An exposed leucine on a helix of the target, a STAS domain-containing protein from Streptomyces, was the landmark of this site, with small alanines, a glutamate and a tyrosine farther along the same helix. The binder was a 74-residue minibinder. All structures and binding outcomes here were computed, and none was measured.

Target sequence: MTKPTLALTGPDVAAGGAPAACLRLAELYAAGAAAVVCDLGGIGPPGLGAVDTLARLRLTARRLGCSLTVTGAGPELRALLAFAGLGELLREPEQGEPPVGVEEGVEPGDPAP

Starting binder: SPRDRRRDRALLRRADALLAANDRAQAKRLFKILMGSPNAEVRRLAVVLRDRVGEGGANDDLRRIVQKLIRRLQ

Modelled complex:
């Protein structure tokens, strides 16, 4: 019900931090999360390590089928994420549209082996 | 199916024990088997676990994921 928060710290966004952050995301998914908010408010000034870590988190989330958004990103990091093609992480839930329970008759995604 | 859940849980418990013993190669083999599970969540996590055991993810981190998945399969 409540979206868990993955709070990143300086080590998570430094060079080499991405593998541990991805394991923490997988742990939240294993505990039952379908959506995770990644909180960047505590990482300090953004660097290229933050972009790397968020790119890897996005890939892991997509593989798991888990939604991932960020909060606490300052203007510089938001611009970097948009430039790097990670702008979807910045999207807030759409307002005003009532997308409640619409079924389109979509088959399950992957066939059974 | 309850039988499929029991089989997945047994494999995950064995993988957990192998990680505790630092037998990463055998744990990876079990994750590869779990990639064929009829349970989509198990398959998706098994791929991540297989990749991370190969990339040097710490055993304690991998074990926490495995243990949470075991609880969900009760």
């Amino acid at each position: 019900m409540t979206k868990p928060t993955l709070a990143l710290t300086g080590p998570d966004v430094a060079a080499g931090g991405a593998p541990a952050a991805c394991l923490r995301l997988a742990e939240l998914y294993a505990a039952g999360a379908a959506a995770v908010v990644c909180d960047l408010g505590g990482i300090g000034p953004p660097g290229l390590g933050a972009v790397d870590t968020l790119a890897r988190l996005r890939l892991t989330a997509r593989r798991l089928g888990c939604s991932l958004t960020v909060t606490g990103a300052g203007p510089e990091l938001r611009a970097l994420l948009a430039f790097a093609g990670l702008g979807e992480l910045l999207r807030e839930p759409e307002q005003g549209e009532p997308p409640v329970g619409v079924e389109e008759g979509v088959e399950p995604g992957d066939p059974a082996p | 199916s309850p039988r499929d859940r029991r089989r997945d849980r047994a494999l995950l418990r064995r993988a957990d024990a192998l990680l505790a013993a630092n037998d990463r190669a055998q744990a990876k083999r079990l994750f590869k088997i779990l990639m064929g599970s009829p349970n989509a969540e198990v398959r998706r996590l098994a791929v991540v676990l297989r990749d991370r055991v190969g990339e040097g993810g710490a055993n304690d981190d991998l074990r926490r994921i495995v243990q949470k998945l075991i609880r969900r399969l009760q």

That leucine, target Leu23, initially touched binder Arg52 from helix 3 and Asp61, Leu62 and Ile65 from helix 4. Each variant was made from, and compared with, the best design so far, called the incumbent.

Judged against the starting design, L62H gave greatly diminished predicted binding. Binder Leu62 had rested against target Leu23, and with histidine there the binder could not be placed reliably. A polar ring is probably a poor substitute in a leucine-to-leucine contact.

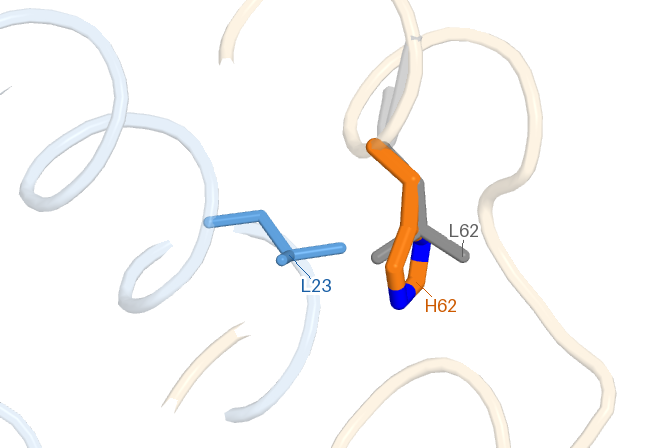
L62H overlaid on the earlier pose beside target Leu23, with the old side chain gray, the new one orange and the target blue. Dashes in these pictures mark polar contacts in a single prediction; the text goes by what most predictions agree on, which may be fewer bonds.

The I65K variant was predicted to engage the target far less strongly than the incumbent did. Binder Ile65 had lain across target Leu23, Ala26 and Glu27, whereas the lysine version had no well-defined complex. Even with a glutamate nearby, burying a charge against leucine and alanine was likely too costly.

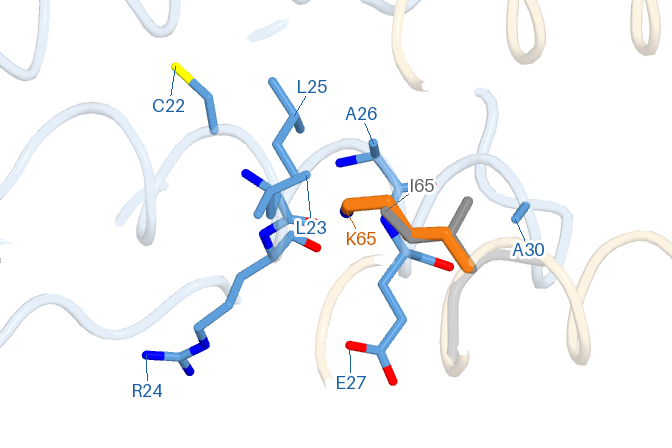
I65K on the earlier pose, with target residues including Leu23, Ala26 and Glu27.

For D61M, the computed result was a large loss of binding relative to the incumbent. Binder Asp61 had touched target Leu23, which might seem to suit methionine, yet no convincing docked arrangement emerged. The old contact does not explain this.

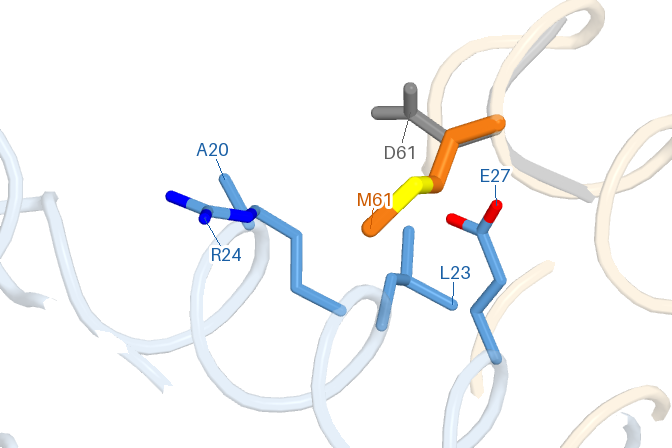
D61M on the earlier pose, near target Ala20, Leu23, Arg24 and Glu27.

Against the incumbent, D61I sharply reduced modelled binding. Putting a branched hydrophobe beside target Leu23 also left the binder's placement uncertain. Taken with methionine, this suggested that the aspartate's charge or its influence on helix 4 mattered more than added hydrophobic surface.

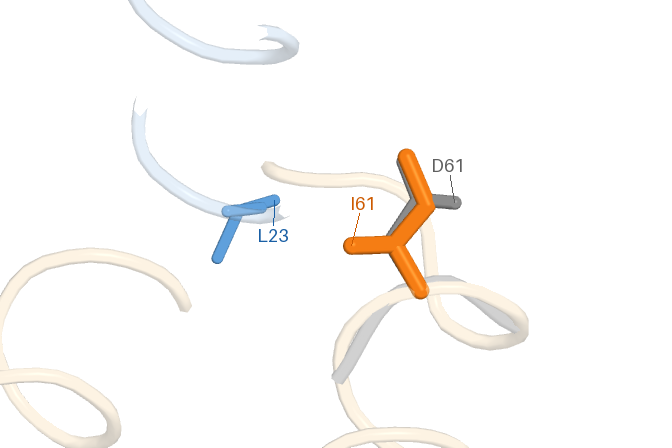
D61I superimposed on the earlier pose next to target Leu23.

The L45M variant bound much less strongly than the incumbent in the prediction. Binder Leu45, on helix 3, had nestled among target Ala26, Tyr29, Ala30 and Leu64, and methionine yielded no dependable pose. Since both are hydrophobic, this patch seemed to select for shape as well.

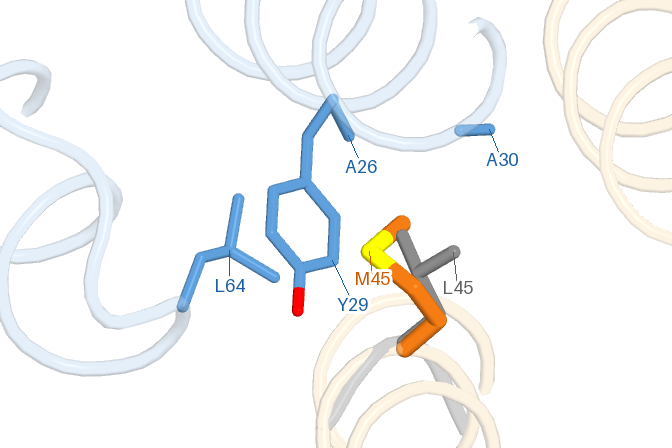
L45M on the earlier pose, among target Ala26, Tyr29, Ala30 and Leu64.

With R72E, predicted binding suffered a large loss. Binder Arg72, near the end of helix 4, had hydrogen-bonded to the backbone of target Tyr29 and leaned on Ala31 and Gly32. The variant's geometry was unresolved, but glutamate cannot donate a hydrogen bond to a backbone carbonyl, which may account for the drop.

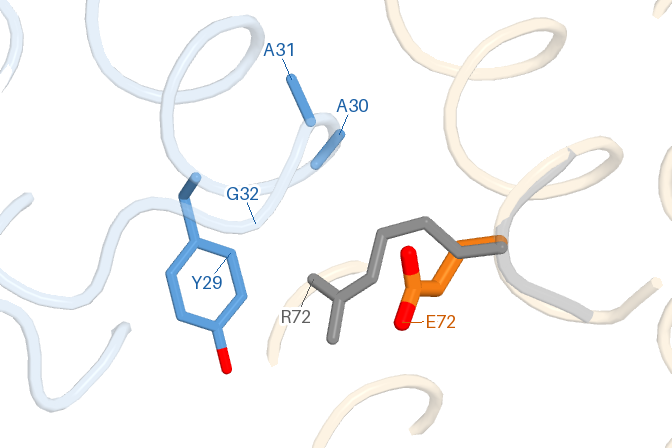
R72E on the earlier pose, alongside target Tyr29 through Gly32.

Compared with the incumbent, R72A conferred far weaker computed binding. Alanine lacks the reach and the donor groups that arginine had offered the target backbone, and again no trustworthy complex resulted. Losing arginine thus appeared damaging even without adding a negative charge.

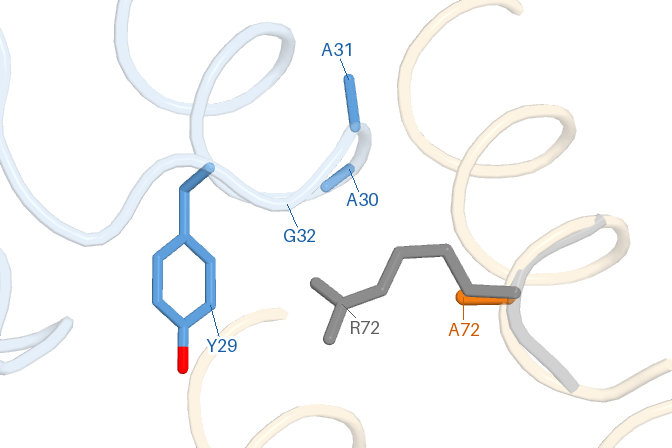
R72A on the earlier pose, facing target Tyr29, Ala30, Ala31 and Gly32.

The R52Q variant was predicted to engage the target far more strongly than the incumbent did. Binder Arg52 had simply lain against target Leu23. Glutamine kept that contact and added a hydrogen bond to the backbone of target Pro19, while binder Val47 lost touch with target Arg63. The shorter, neutral amide plausibly fitted this end of the target helix better. R52Q was carried forward.

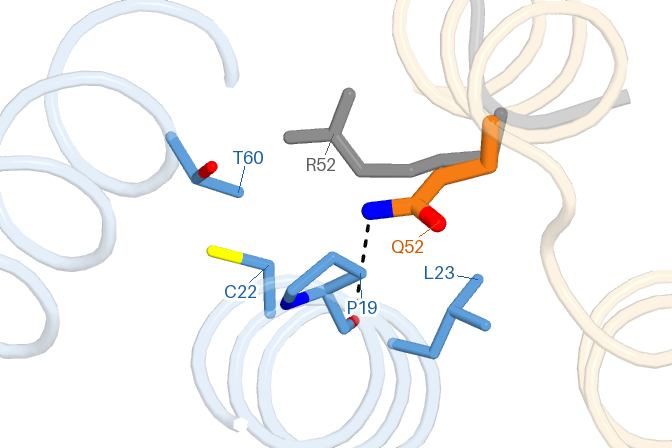
R52Q with target Pro19, Cys22, Leu23 and Thr60.

For R64H, the modelled outcome was a large loss of binding relative to the new incumbent. Binder Arg64, on helix 4, had lain along target Glu27 and formed a salt bridge with it, but histidine only grazed that residue. Elsewhere, binder Gln52 lost its hydrogen bond, Glu41 left target Tyr29, Leu62 gained contact with target Leu23, and Arg72 shifted from target Ala31 to Ala30. The missing charge pair was the likeliest cause.

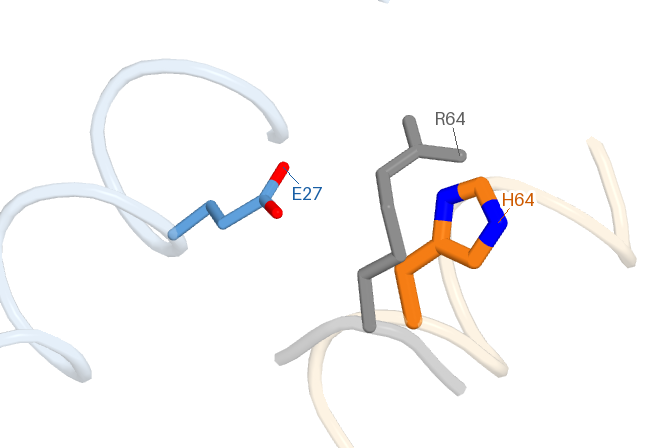
R64H opposite target Glu27.

Judged against the incumbent, L45I diminished predicted binding. Isoleucine still met target Tyr29 and Ala30 but gave up leucine's contacts with Ala26 and Leu64. Branching closer to the backbone apparently kept it from spanning the patch.

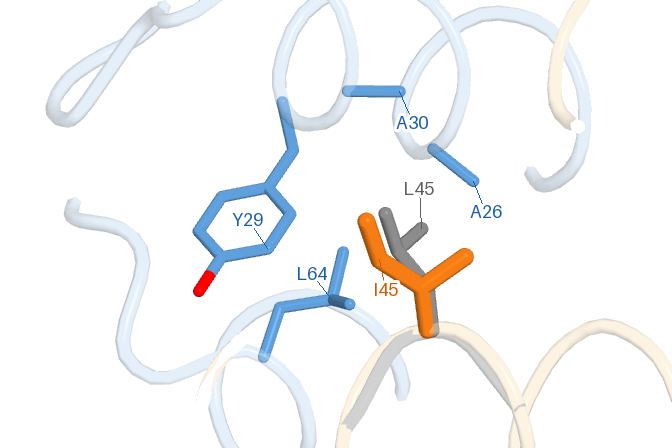
L45I amid target Ala26, Tyr29, Ala30 and Leu64.

The Q52I variant was computed to bind far less strongly than the incumbent. Isoleucine touched target Pro19, Cys22 and Leu23 but could not make glutamine's hydrogen bond. Binder Lys68 also left target Ala30, Arg72 traded target Ala31 and Gly32 for a bond to the Ala30 backbone, and Leu62 gained contact with target Leu23. Extra nonpolar contact seemed a poor exchange for the amide.

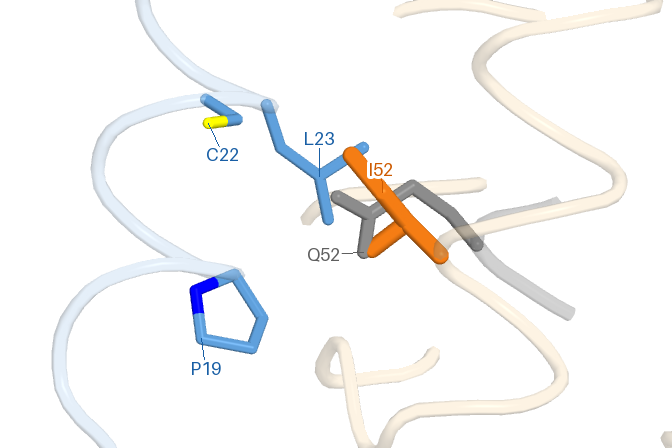
Q52I beside target Pro19, Cys22 and Leu23.

For R64M, the prediction was a steep loss of binding. Methionine preserved the packing against target Glu27 without the salt bridge, and the hydrogen bond from binder Gln52 disappeared too. Together with the histidine result, this pointed to positive charge as the useful feature of binder Arg64.

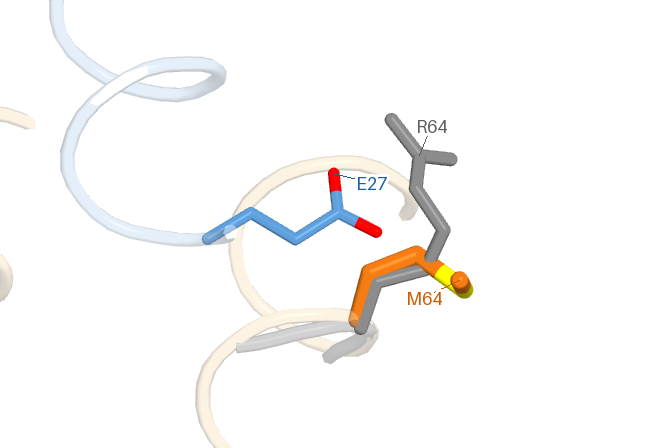
R64M next to target Glu27.

Relative to the incumbent, E55R conferred much poorer predicted binding. Binder Glu55, on helix 3, had formed a salt bridge with target Arg56, and the reversal left no clear binding mode. Repulsion between the arginines is a reasonable explanation.

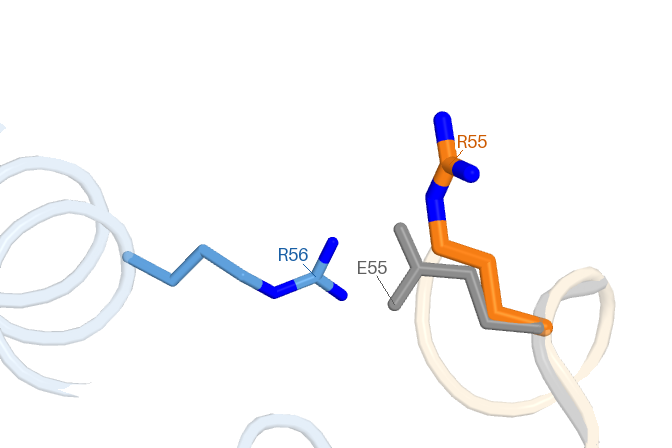
E55R overlaid on the earlier pose near target Arg56.

The R44F variant engaged the target far more weakly than the incumbent in the model. Binder Arg44, on helix 3, had rested on target Leu64, and the phenylalanine version could not be positioned with confidence. A rigid ring may not substitute for a flexible, charged side chain, though that contact alone does not settle why.

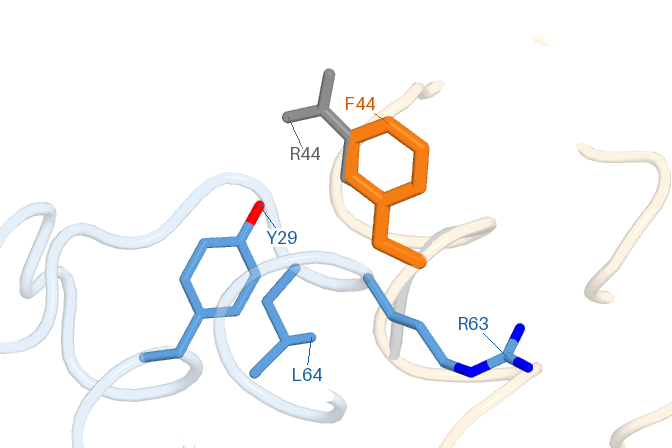
R44F on the earlier pose, with target Tyr29, Arg63 and Leu64.

For I65V, the result was a predicted gain in binding over the incumbent. Valine retained isoleucine's contacts with target Leu23, Ala26 and Glu27. Binder Leu62 gained contact with target Leu23, Arg72 exchanged target Ala31 and Gly32 for a hydrogen bond to the Ala30 backbone, and Gln52 lost its bond to target Pro19. Similar shifts had accompanied losses, so they hardly explain the gain; perhaps the smaller side chain simply seated better. I65V joined R52Q in the incumbent.

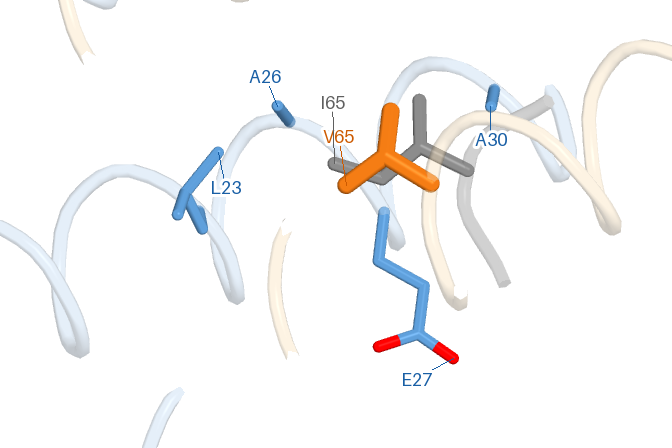
I65V against target Leu23, Ala26, Glu27 and Ala30.

Set against that incumbent, L45E greatly diminished computed binding. Leucine's fit among target Ala26, Tyr29, Ala30 and Leu64 gave way to an uncertain pose. Glutamate presumably combined an unsuitable shape with the cost of stripping water from a carboxylate.

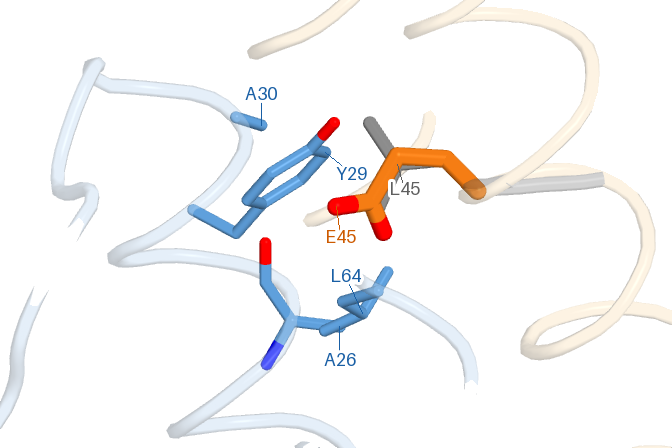
L45E on the earlier pose, surrounded by target Ala26, Tyr29, Ala30 and Leu64.

The E55D variant was predicted to bind about as strongly as the incumbent. Aspartate maintained the salt bridge with target Arg56, suggesting that charge counted for more than length here. The incumbent kept Glu55.

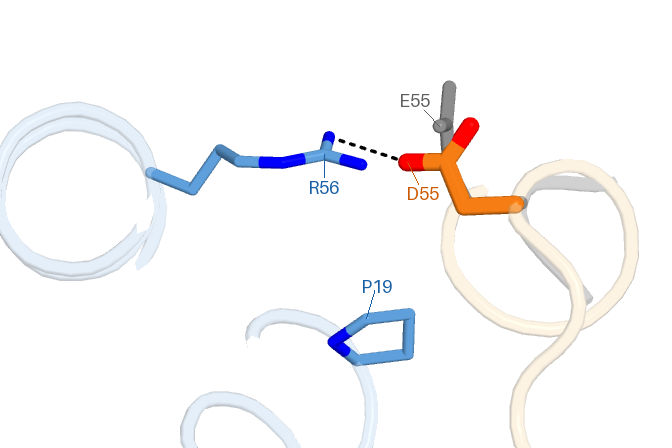
E55D with target Pro19 and Arg56.

The best design overall was R52Q/I65V, whose predicted binding was far better than that of the start.

Final binder: SPRDRRRDRALLRRADALLAANDRAQAKRLFKILMGSPNAEVRRLAVVLRDQVGEGGANDDLRRVVQKLIRRLQ

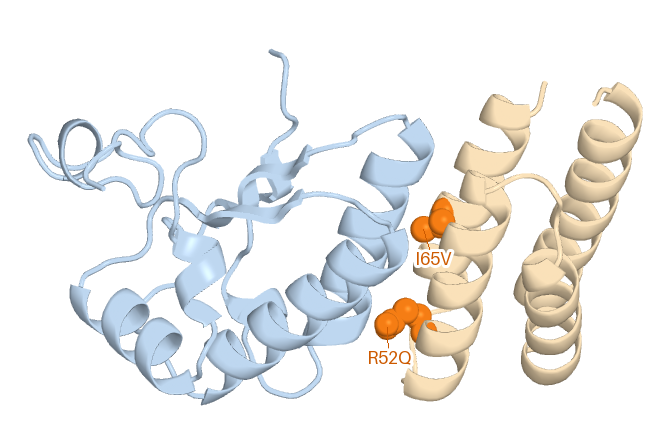
The whole final complex, with the target pale blue, the binder pale orange and the R52Q/I65V side chains as orange spheres.

Overall, the predictions favored a closely fitted nonpolar center: leucine at binder position 45 for the patch of target Ala26, Tyr29, Ala30 and Leu64, leucine at 62 against target Leu23, and valine over isoleucine at 65. Glutamine was the preferred residue tried at 52, although its hydrogen bond was absent from the final model.

Around that center, they favored arginine at binder position 64 for target Glu27, either acidic residue at 55 for target Arg56, and arginine at 72 for the target backbone near Ala30. In the final model, binder Arg44 also hydrogen-bonded to target Tyr29, while the untested Asp51 paired with target Arg63 and the untested Val48 covered target Thr60 and Leu64. The replacements to avoid, by these predictions, were those that put polar or charged groups into the center, reshaped binder Leu45, removed or reversed the charges tested around the rim, or swapped binder Arg44, Gln52 or Asp61 for a hydrophobe merely because a target leucine lay nearby.